The surface covered by the starting binder was one face of a helix and the loop just after it, on a LexA family protein from Streptomyces. It offered an exposed tyrosine, an arginine, and a run of small residues where the helix ended.

Target sequence: MNDFTDRQARILRYLRAWVADHGEPPTVRQLAEGVGLSSPSSAHYQLSRLEACGAVRRTGGRHRSWITC

The binder was a nanobody of 121 residues, numbered here sequentially along the chain.

Starting sequence: QVQLVESGGGLVQAGGSLRLSCAASGFTISGEISAWYRQAPGKEREWVAAIIDSGGSTRYADSVKGRFTISRDNAKNTVYLQMNSLKPEDTAVYYCNVLVDIGEGGTENYWGQGTQVTVSA

The two are predicted to dock like this:
Amino acid sequence: MNDFTDRQARILRYLRAWVADHGEPPTVRQLAEGVGLSSPSSAHYQLSRLEACGAVRRTGGRHRSWITC
Amino acid sequence: QVQLVESGGGLVQAGGSLRLSCAASGFTISGEISAWYRQAPGKEREWVAAIIDSGGSTRYADSVKGRFTISRDNAKNTVYLQMNSLKPEDTAVYYCNVLVDIGEGGTENYWGQGTQVTVSA
């Protein structure tokens, strides 16, 4: 069952597409710009909620980025 | 003051069951995302299960689906993890986490101290 908001669904789709295209996750800023969020802080808010739901996890990369589970 | 206190851990044989509790004080959990994580020695902490909304929707890691059940008692301000059919691979410290919406687009993670679960072969 998908209880994700439209914004959250866009984030998940964007993360999957970005990793498929680039071989690594985007920065939070790149994600915010790519899904039309007003700021990196807005993207971080949504990522924190998605992480707590188990839909994304943090990577140990240089940019403190997330990947989909 | 905000506190999360886990209890219910212990030593159990494979195939057994345990129920973990996480009692929250200083805030109401019913509208927040509550989750359980675990960390085995030498491994990274991993997400196990969550209740993701006020309606009680749940999600589980693939490794625990069908064996673990997360639940919430709003009157007691407590989150539970019922763990059945335990395996030695479930041995870990289990942590309660609540992600609180503090307004203005901000969040705060609260963590308990952890409770040890040990599953012997």

All structures and outcomes here were computed, and none was confirmed by experiment.

At the outset, the binder's I33 in CDR1 lay against target R49 and A52. Framework W47 hydrogen-bonded to the backbone of target A52 and rested on C53 and G54. In CDR2, I52 and R59 both met target C53, with R59 bonding to its backbone. In CDR3, L99 covered target S48, R49 and A52, while D101 and T107 met target Y45. Each variant carried one substitution in the binder and was compared with the working design, the best up to that point.

D101P, in CDR3, ranked worse. The aspartate had lain against target Y45 and hydrogen-bonded to it, whereas the proline variant could not be placed reliably on the target. Proline has no polar side chain and restricts the backbone, and either property may have hurt.

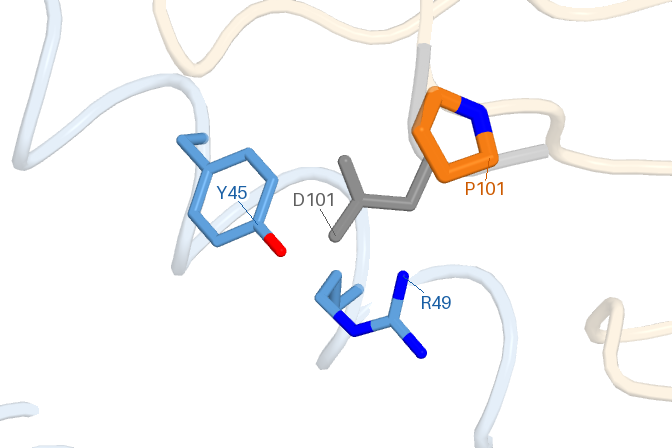
D101P beside target Y45 and R49, with the old side chain gray, the new one orange and target residues blue. Dashes in these pictures mark polar contacts in a single prediction; the description keeps to bonds found in a majority of the models.

I33R, in CDR1, ranked far worse. Isoleucine had given target R49 and A52 a compact nonpolar surface to rest on, and with arginine no dependable binding mode emerged. A long, positive side chain was probably a poor fit so close to the target's own arginine.

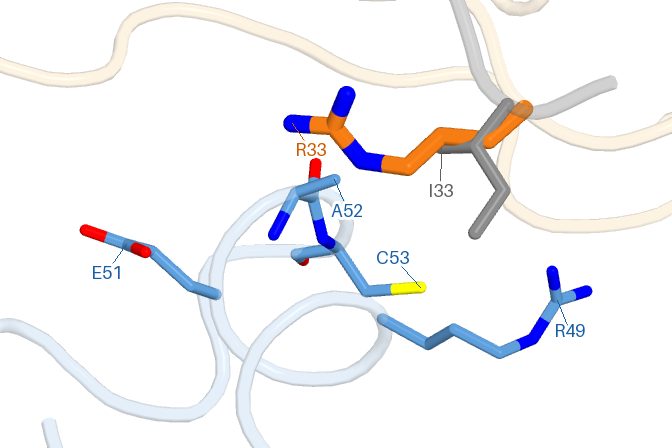
I33R laid onto the earlier design's pose, with target R49, E51, A52 and C53.

With D101Y, the design ranked worse. The new tyrosine still touched target Y45, but the hydrogen bond was gone. Aromatic contact apparently did not make up for the loss of a small, acidic bonding partner.

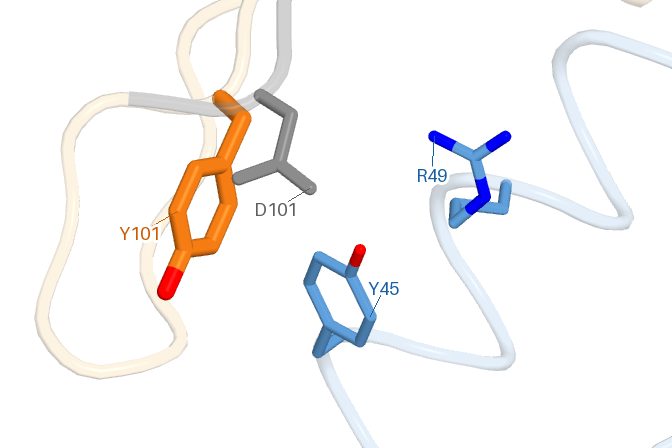
D101Y shown with target Y45 and R49.

I52Y, in CDR2, left the ranking about the same. Tyrosine kept the isoleucine's contact with target C53 and also reached target D3, touching it and forming a hydrogen bond, while the binder's A50 came against C53. The added contacts brought no clear benefit, so the working design kept isoleucine.

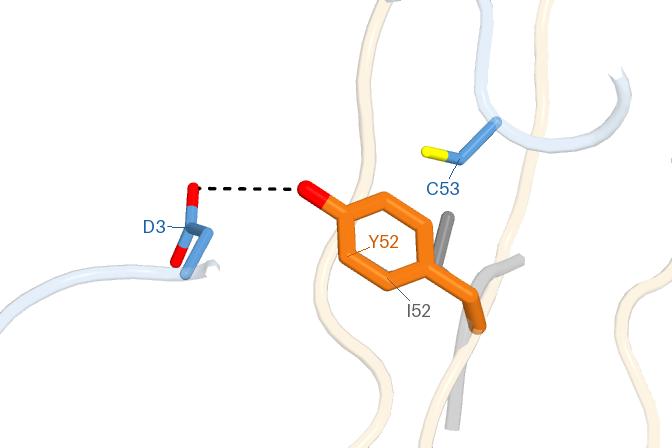
I52Y shown with target D3 and C53.

R59S, also in CDR2, ranked far worse. Arginine had lain along target C53 and bonded to its backbone, and without it the binder's placement became uncertain. Serine can form hydrogen bonds, but it was probably too short to supply either interaction.

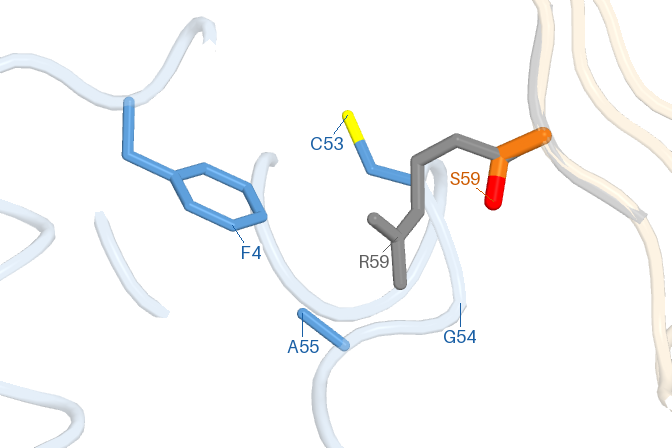
R59S laid onto the earlier design's pose, with target F4, C53, G54 and A55.

G105E, in CDR3, ranked better. Glycine had only grazed target Y45, whereas glutamate lay against Y45 and S42 and hydrogen-bonded to the serine. Its length and terminal carboxylate seemed to suit this stretch of helix, where a hydroxyl was available as a partner. The substitution entered the working design.

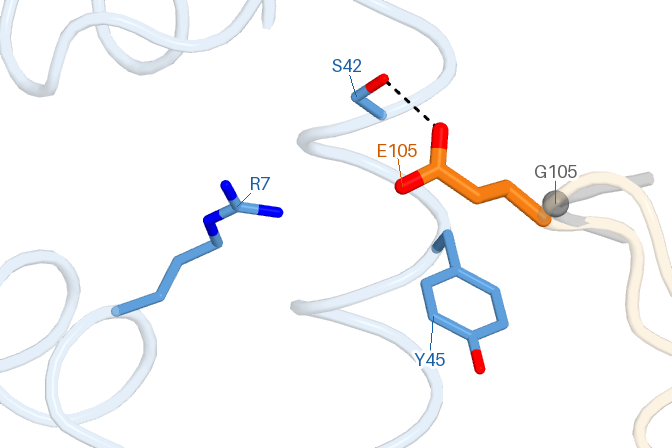
G105E shown with target R7, S42 and Y45.

A35V, in CDR1, produced a far worse ranking. Alanine had made only slight contact with target A52, and the valine variant yielded no trustworthy arrangement of the two proteins. The branched side chain may have crowded the target or neighboring binder residues, so a light contact need not mean spare room.

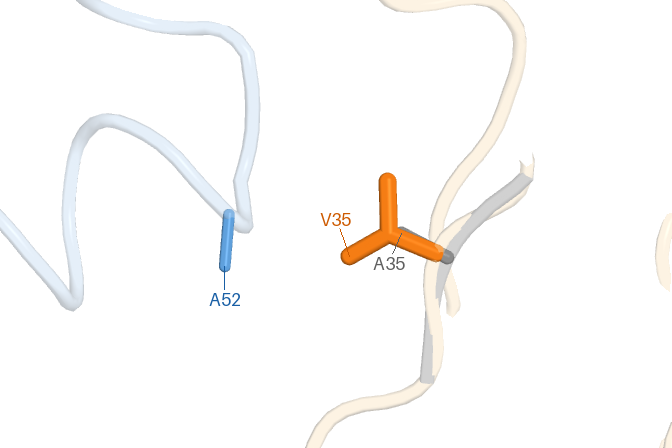
A35V laid onto the earlier design's pose, with target A52.

The I33Q variant ranked far worse. Isoleucine's packing against target R49 and A52 gave way to a complex that could not be modelled with confidence. Glutamine is uncharged, so charge repulsion alone could not account for both failures at this position. The shape and nonpolar character of isoleucine were the likelier requirement.

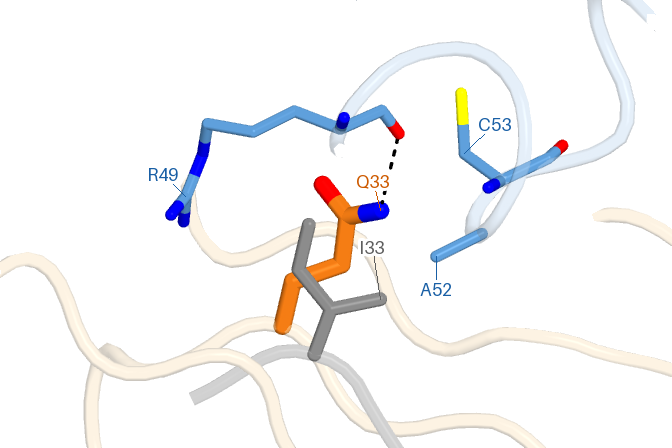
I33Q shown with target R49, A52 and C53.

S57R, in CDR2, ranked better. Serine had made no lasting contact, but arginine reached the target's N-terminus, touching M1, hydrogen-bonding to the backbone of N2 and forming a salt bridge with D3. The binder's R59 also settled against target D3 and F4. A long, positive side chain evidently suited this acidic spot, and R57 joined E105 in the working design.

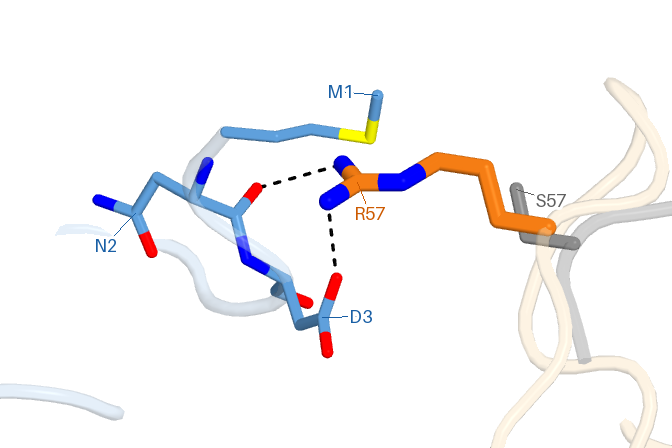
S57R shown with target M1, N2 and D3.

I102L, in CDR3, ranked far worse. Neither isoleucine nor leucine made steady contact with the target, yet the binder's E105 lost its hydrogen bond to target S42 and its packing against S42 and Y45. Moving the side chain's branch point may have reshaped the loop that held E105 in place.

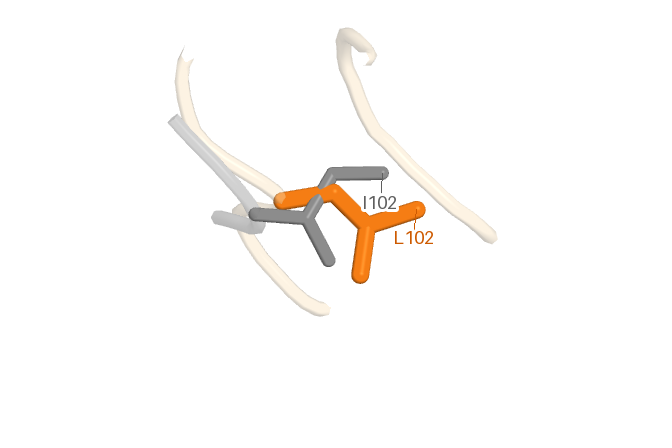
I102L, with no target residue close enough to be drawn.

With R57P, the ranking was worse. Proline kept none of the arginine's contacts with target M1, N2 and D3, and the binder's I52 and R59 stopped packing against D3. Target R49 also changed partners, losing a salt bridge that it made with binder D101 in the working design and gaining one with binder D53. That exchange apparently did not offset the losses at the N-terminus.

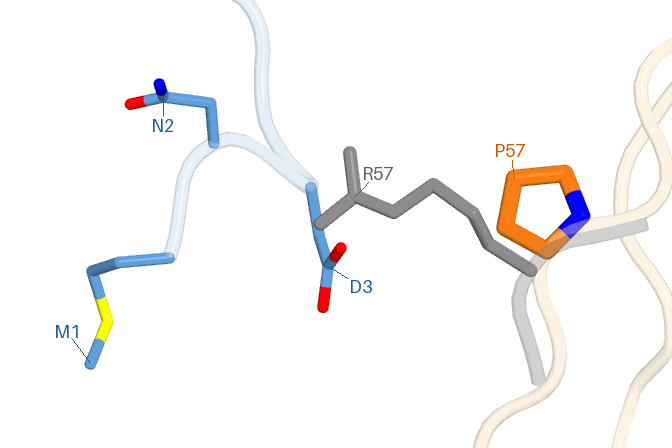
R57P shown with target M1, N2 and D3.

T107R, in CDR3, ranked far worse. Threonine had simply rested on target Y45. Arginine kept that contact and added packing and hydrogen bonds with target H44 and S48, but the salt bridge between binder D101 and target R49 disappeared. The larger, positive side chain may have disturbed an arrangement worth more than its new contacts.

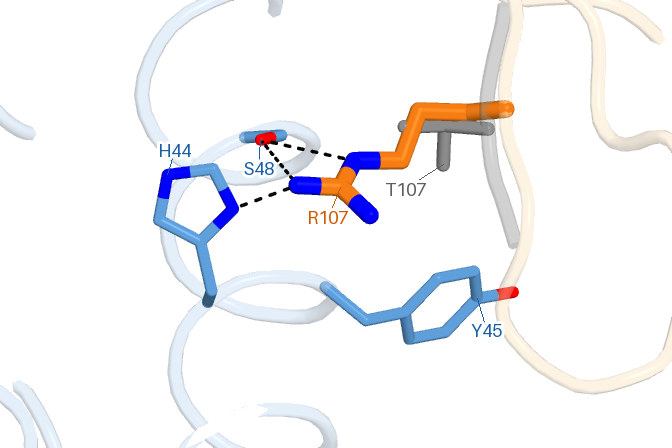
T107R shown with target H44, Y45 and S48.

T107G ranked far worse as well. Removing the side chain took away the surface that had met target Y45, and the binder found no reliable position. With both a larger and a smaller residue faring badly, threonine's modest, branched shape appeared to matter, perhaps for steadying the loop as well as for packing.

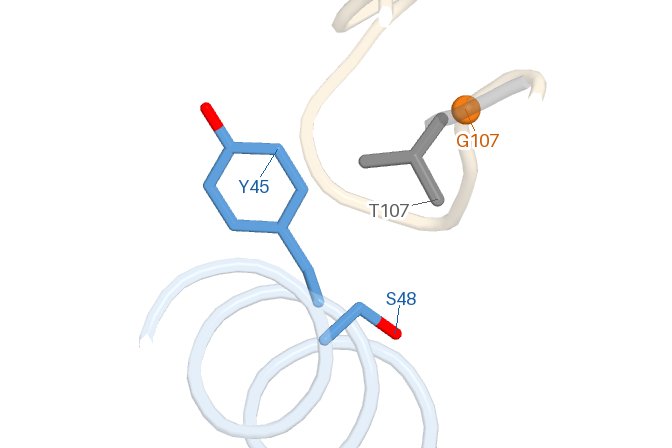
T107G laid onto the earlier design's pose, with target Y45 and S48.

R57N gave a worse ranking. Asparagine made no persistent contact where arginine had engaged target M1, N2 and D3, and the binder's R59 no longer packed against D3. Polarity without reach or positive charge seemed insufficient here.

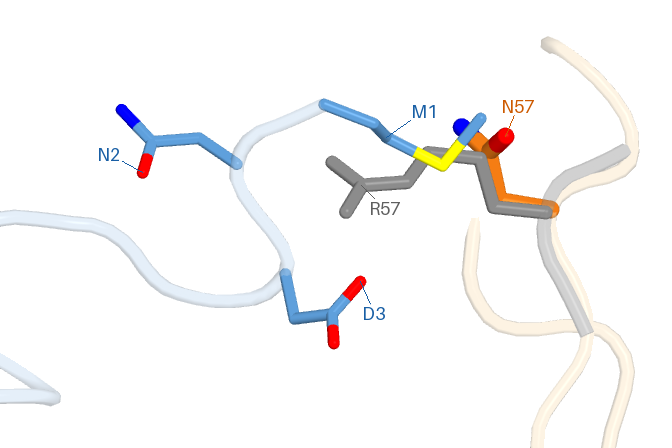
R57N shown with target M1, N2 and D3.

The R57A variant ranked worse. Alanine merely brushed target D3 in place of the arginine's salt bridge and backbone bond, and the binder's R59 lost both its packing and its own salt bridge with D3. Every replacement of R57 had reduced R59's contact with D3, suggesting that the two arginines worked together.

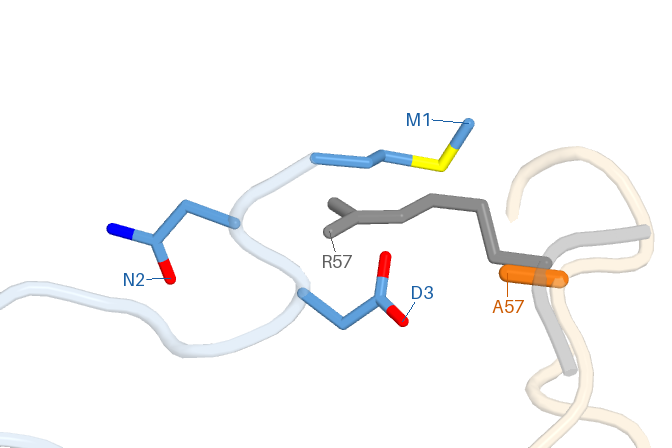
R57A shown with target M1, N2 and D3.

I33V ranked far worse. In the working design isoleucine touched target R49, A52 and C53, whereas valine reached only A52. The binder's Y37 gained a hydrogen bond to the backbone of target E51, but binder D101 lost its salt bridge with R49. Being nonpolar and branched was thus not enough, and isoleucine's extra carbon probably helped to fill the site and position R49.

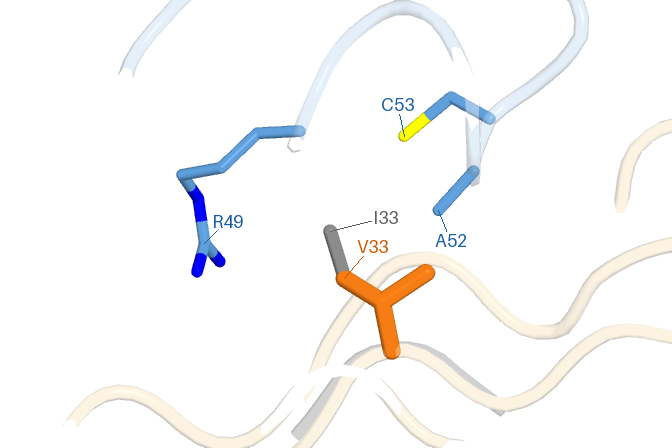
I33V shown with target R49, A52 and C53.

G106R, in CDR3, ranked better. Glycine and arginine alike only skimmed target Y45, so the contacts did not explain the gain. An effect on the loop's shape or charge was possible but unproven. R106 was carried forward alongside R57 and E105.

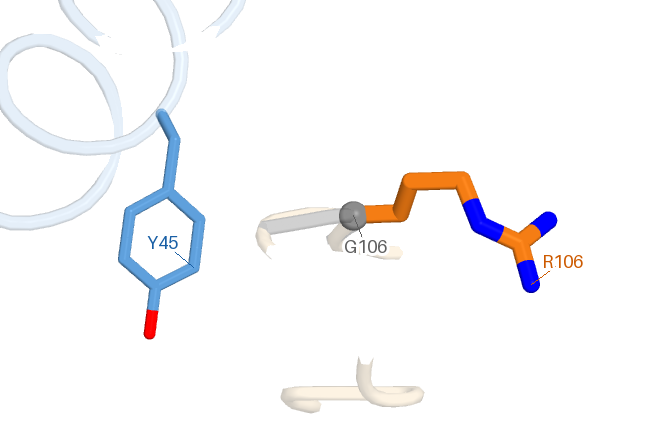
G106R shown with target Y45.

With D101G, the design ranked worse. Aspartate had packed against target Y45, hydrogen-bonded to it and paired with target R49, while glycine kept only a faint contact with Y45. Nearby binder contacts shifted, with E104 replacing E105 against Y45 and T107 meeting target S48. Like the proline and tyrosine variants, this one pointed to the value of a carboxylate at this position.

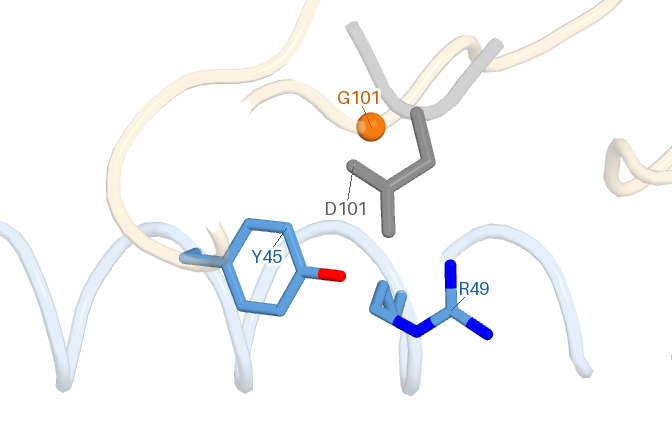
D101G shown with target Y45 and R49.

R59L ranked worse. Leucine still touched target D3 and C53 but gave up the contact with F4, the salt bridge with D3 and the bond to the C53 backbone. The binder's I52 also lost contact with D3. Nonpolar bulk seemed to cover only part of the arginine's role, and the working design kept R59.

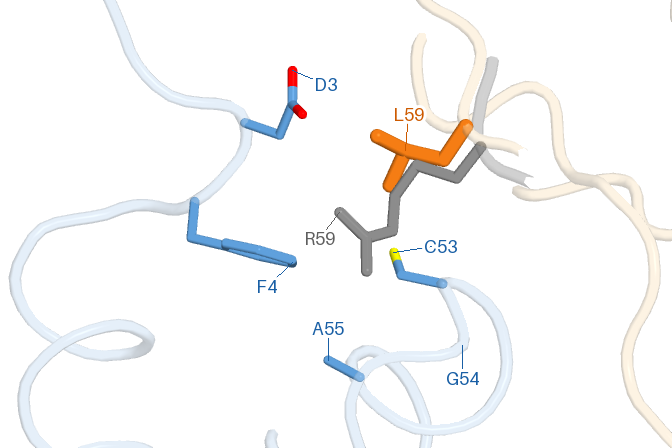
R59L shown with target D3, F4, C53, G54 and A55.

The best design overall combined S57R, G105E and G106R. It ranked far better than the starting nanobody, and its interface was predicted with confidence.

Final sequence: QVQLVESGGGLVQAGGSLRLSCAASGFTISGEISAWYRQAPGKEREWVAAIIDSGGRTRYADSVKGRFTISRDNAKNTVYLQMNSLKPEDTAVYYCNVLVDIGEERTENYWGQGTQVTVSA

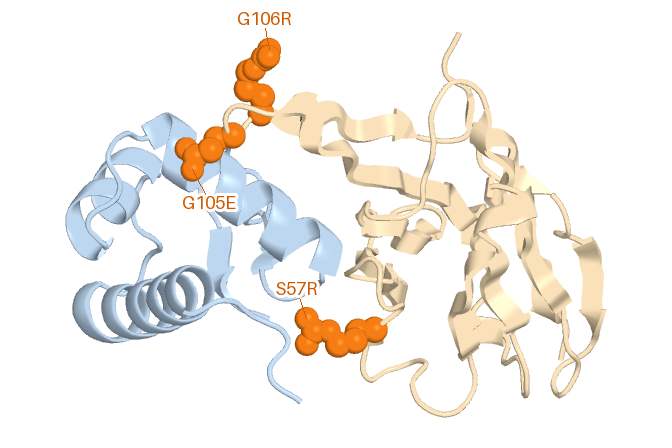
The final complex, with the target pale blue, the binder pale orange and the side chains that differ from the start as orange spheres.

Against this target, the predictions favored a closely fitted nonpolar center with charged residues on either side. At the center, around target R49 and A52, the binder needed isoleucine at 33 and did better with alanine than valine at 35. Binder W47 and L99 also lay on this part of the target, though neither was varied. Position 52 accepted isoleucine or tyrosine beside target C53.

On one side, the target's N-terminus and the end of its helix favored long, positive side chains. Binder R57 and R59 both paired with target D3, and they bonded to the backbones of N2 and C53, respectively. On the other side, the predictions favored acidic residues in CDR3, with D101 engaging target Y45 and R49, and E105 reaching target S42 and Y45. That loop also did best with threonine at 107 against Y45, isoleucine at 102 despite its lack of direct contact, and arginine at 106 for reasons that remained unclear.

The changes to avoid, by these predictions, were polar or shorter residues at 33, added bulk at 35, loss of either arginine at 57 or 59, loss of the carboxylate at 101, and a much larger or smaller residue at 107. Even conservative swaps could be costly, and new contacts did not improve the ranking when they came with the loss of the salt bridge between binder D101 and target R49.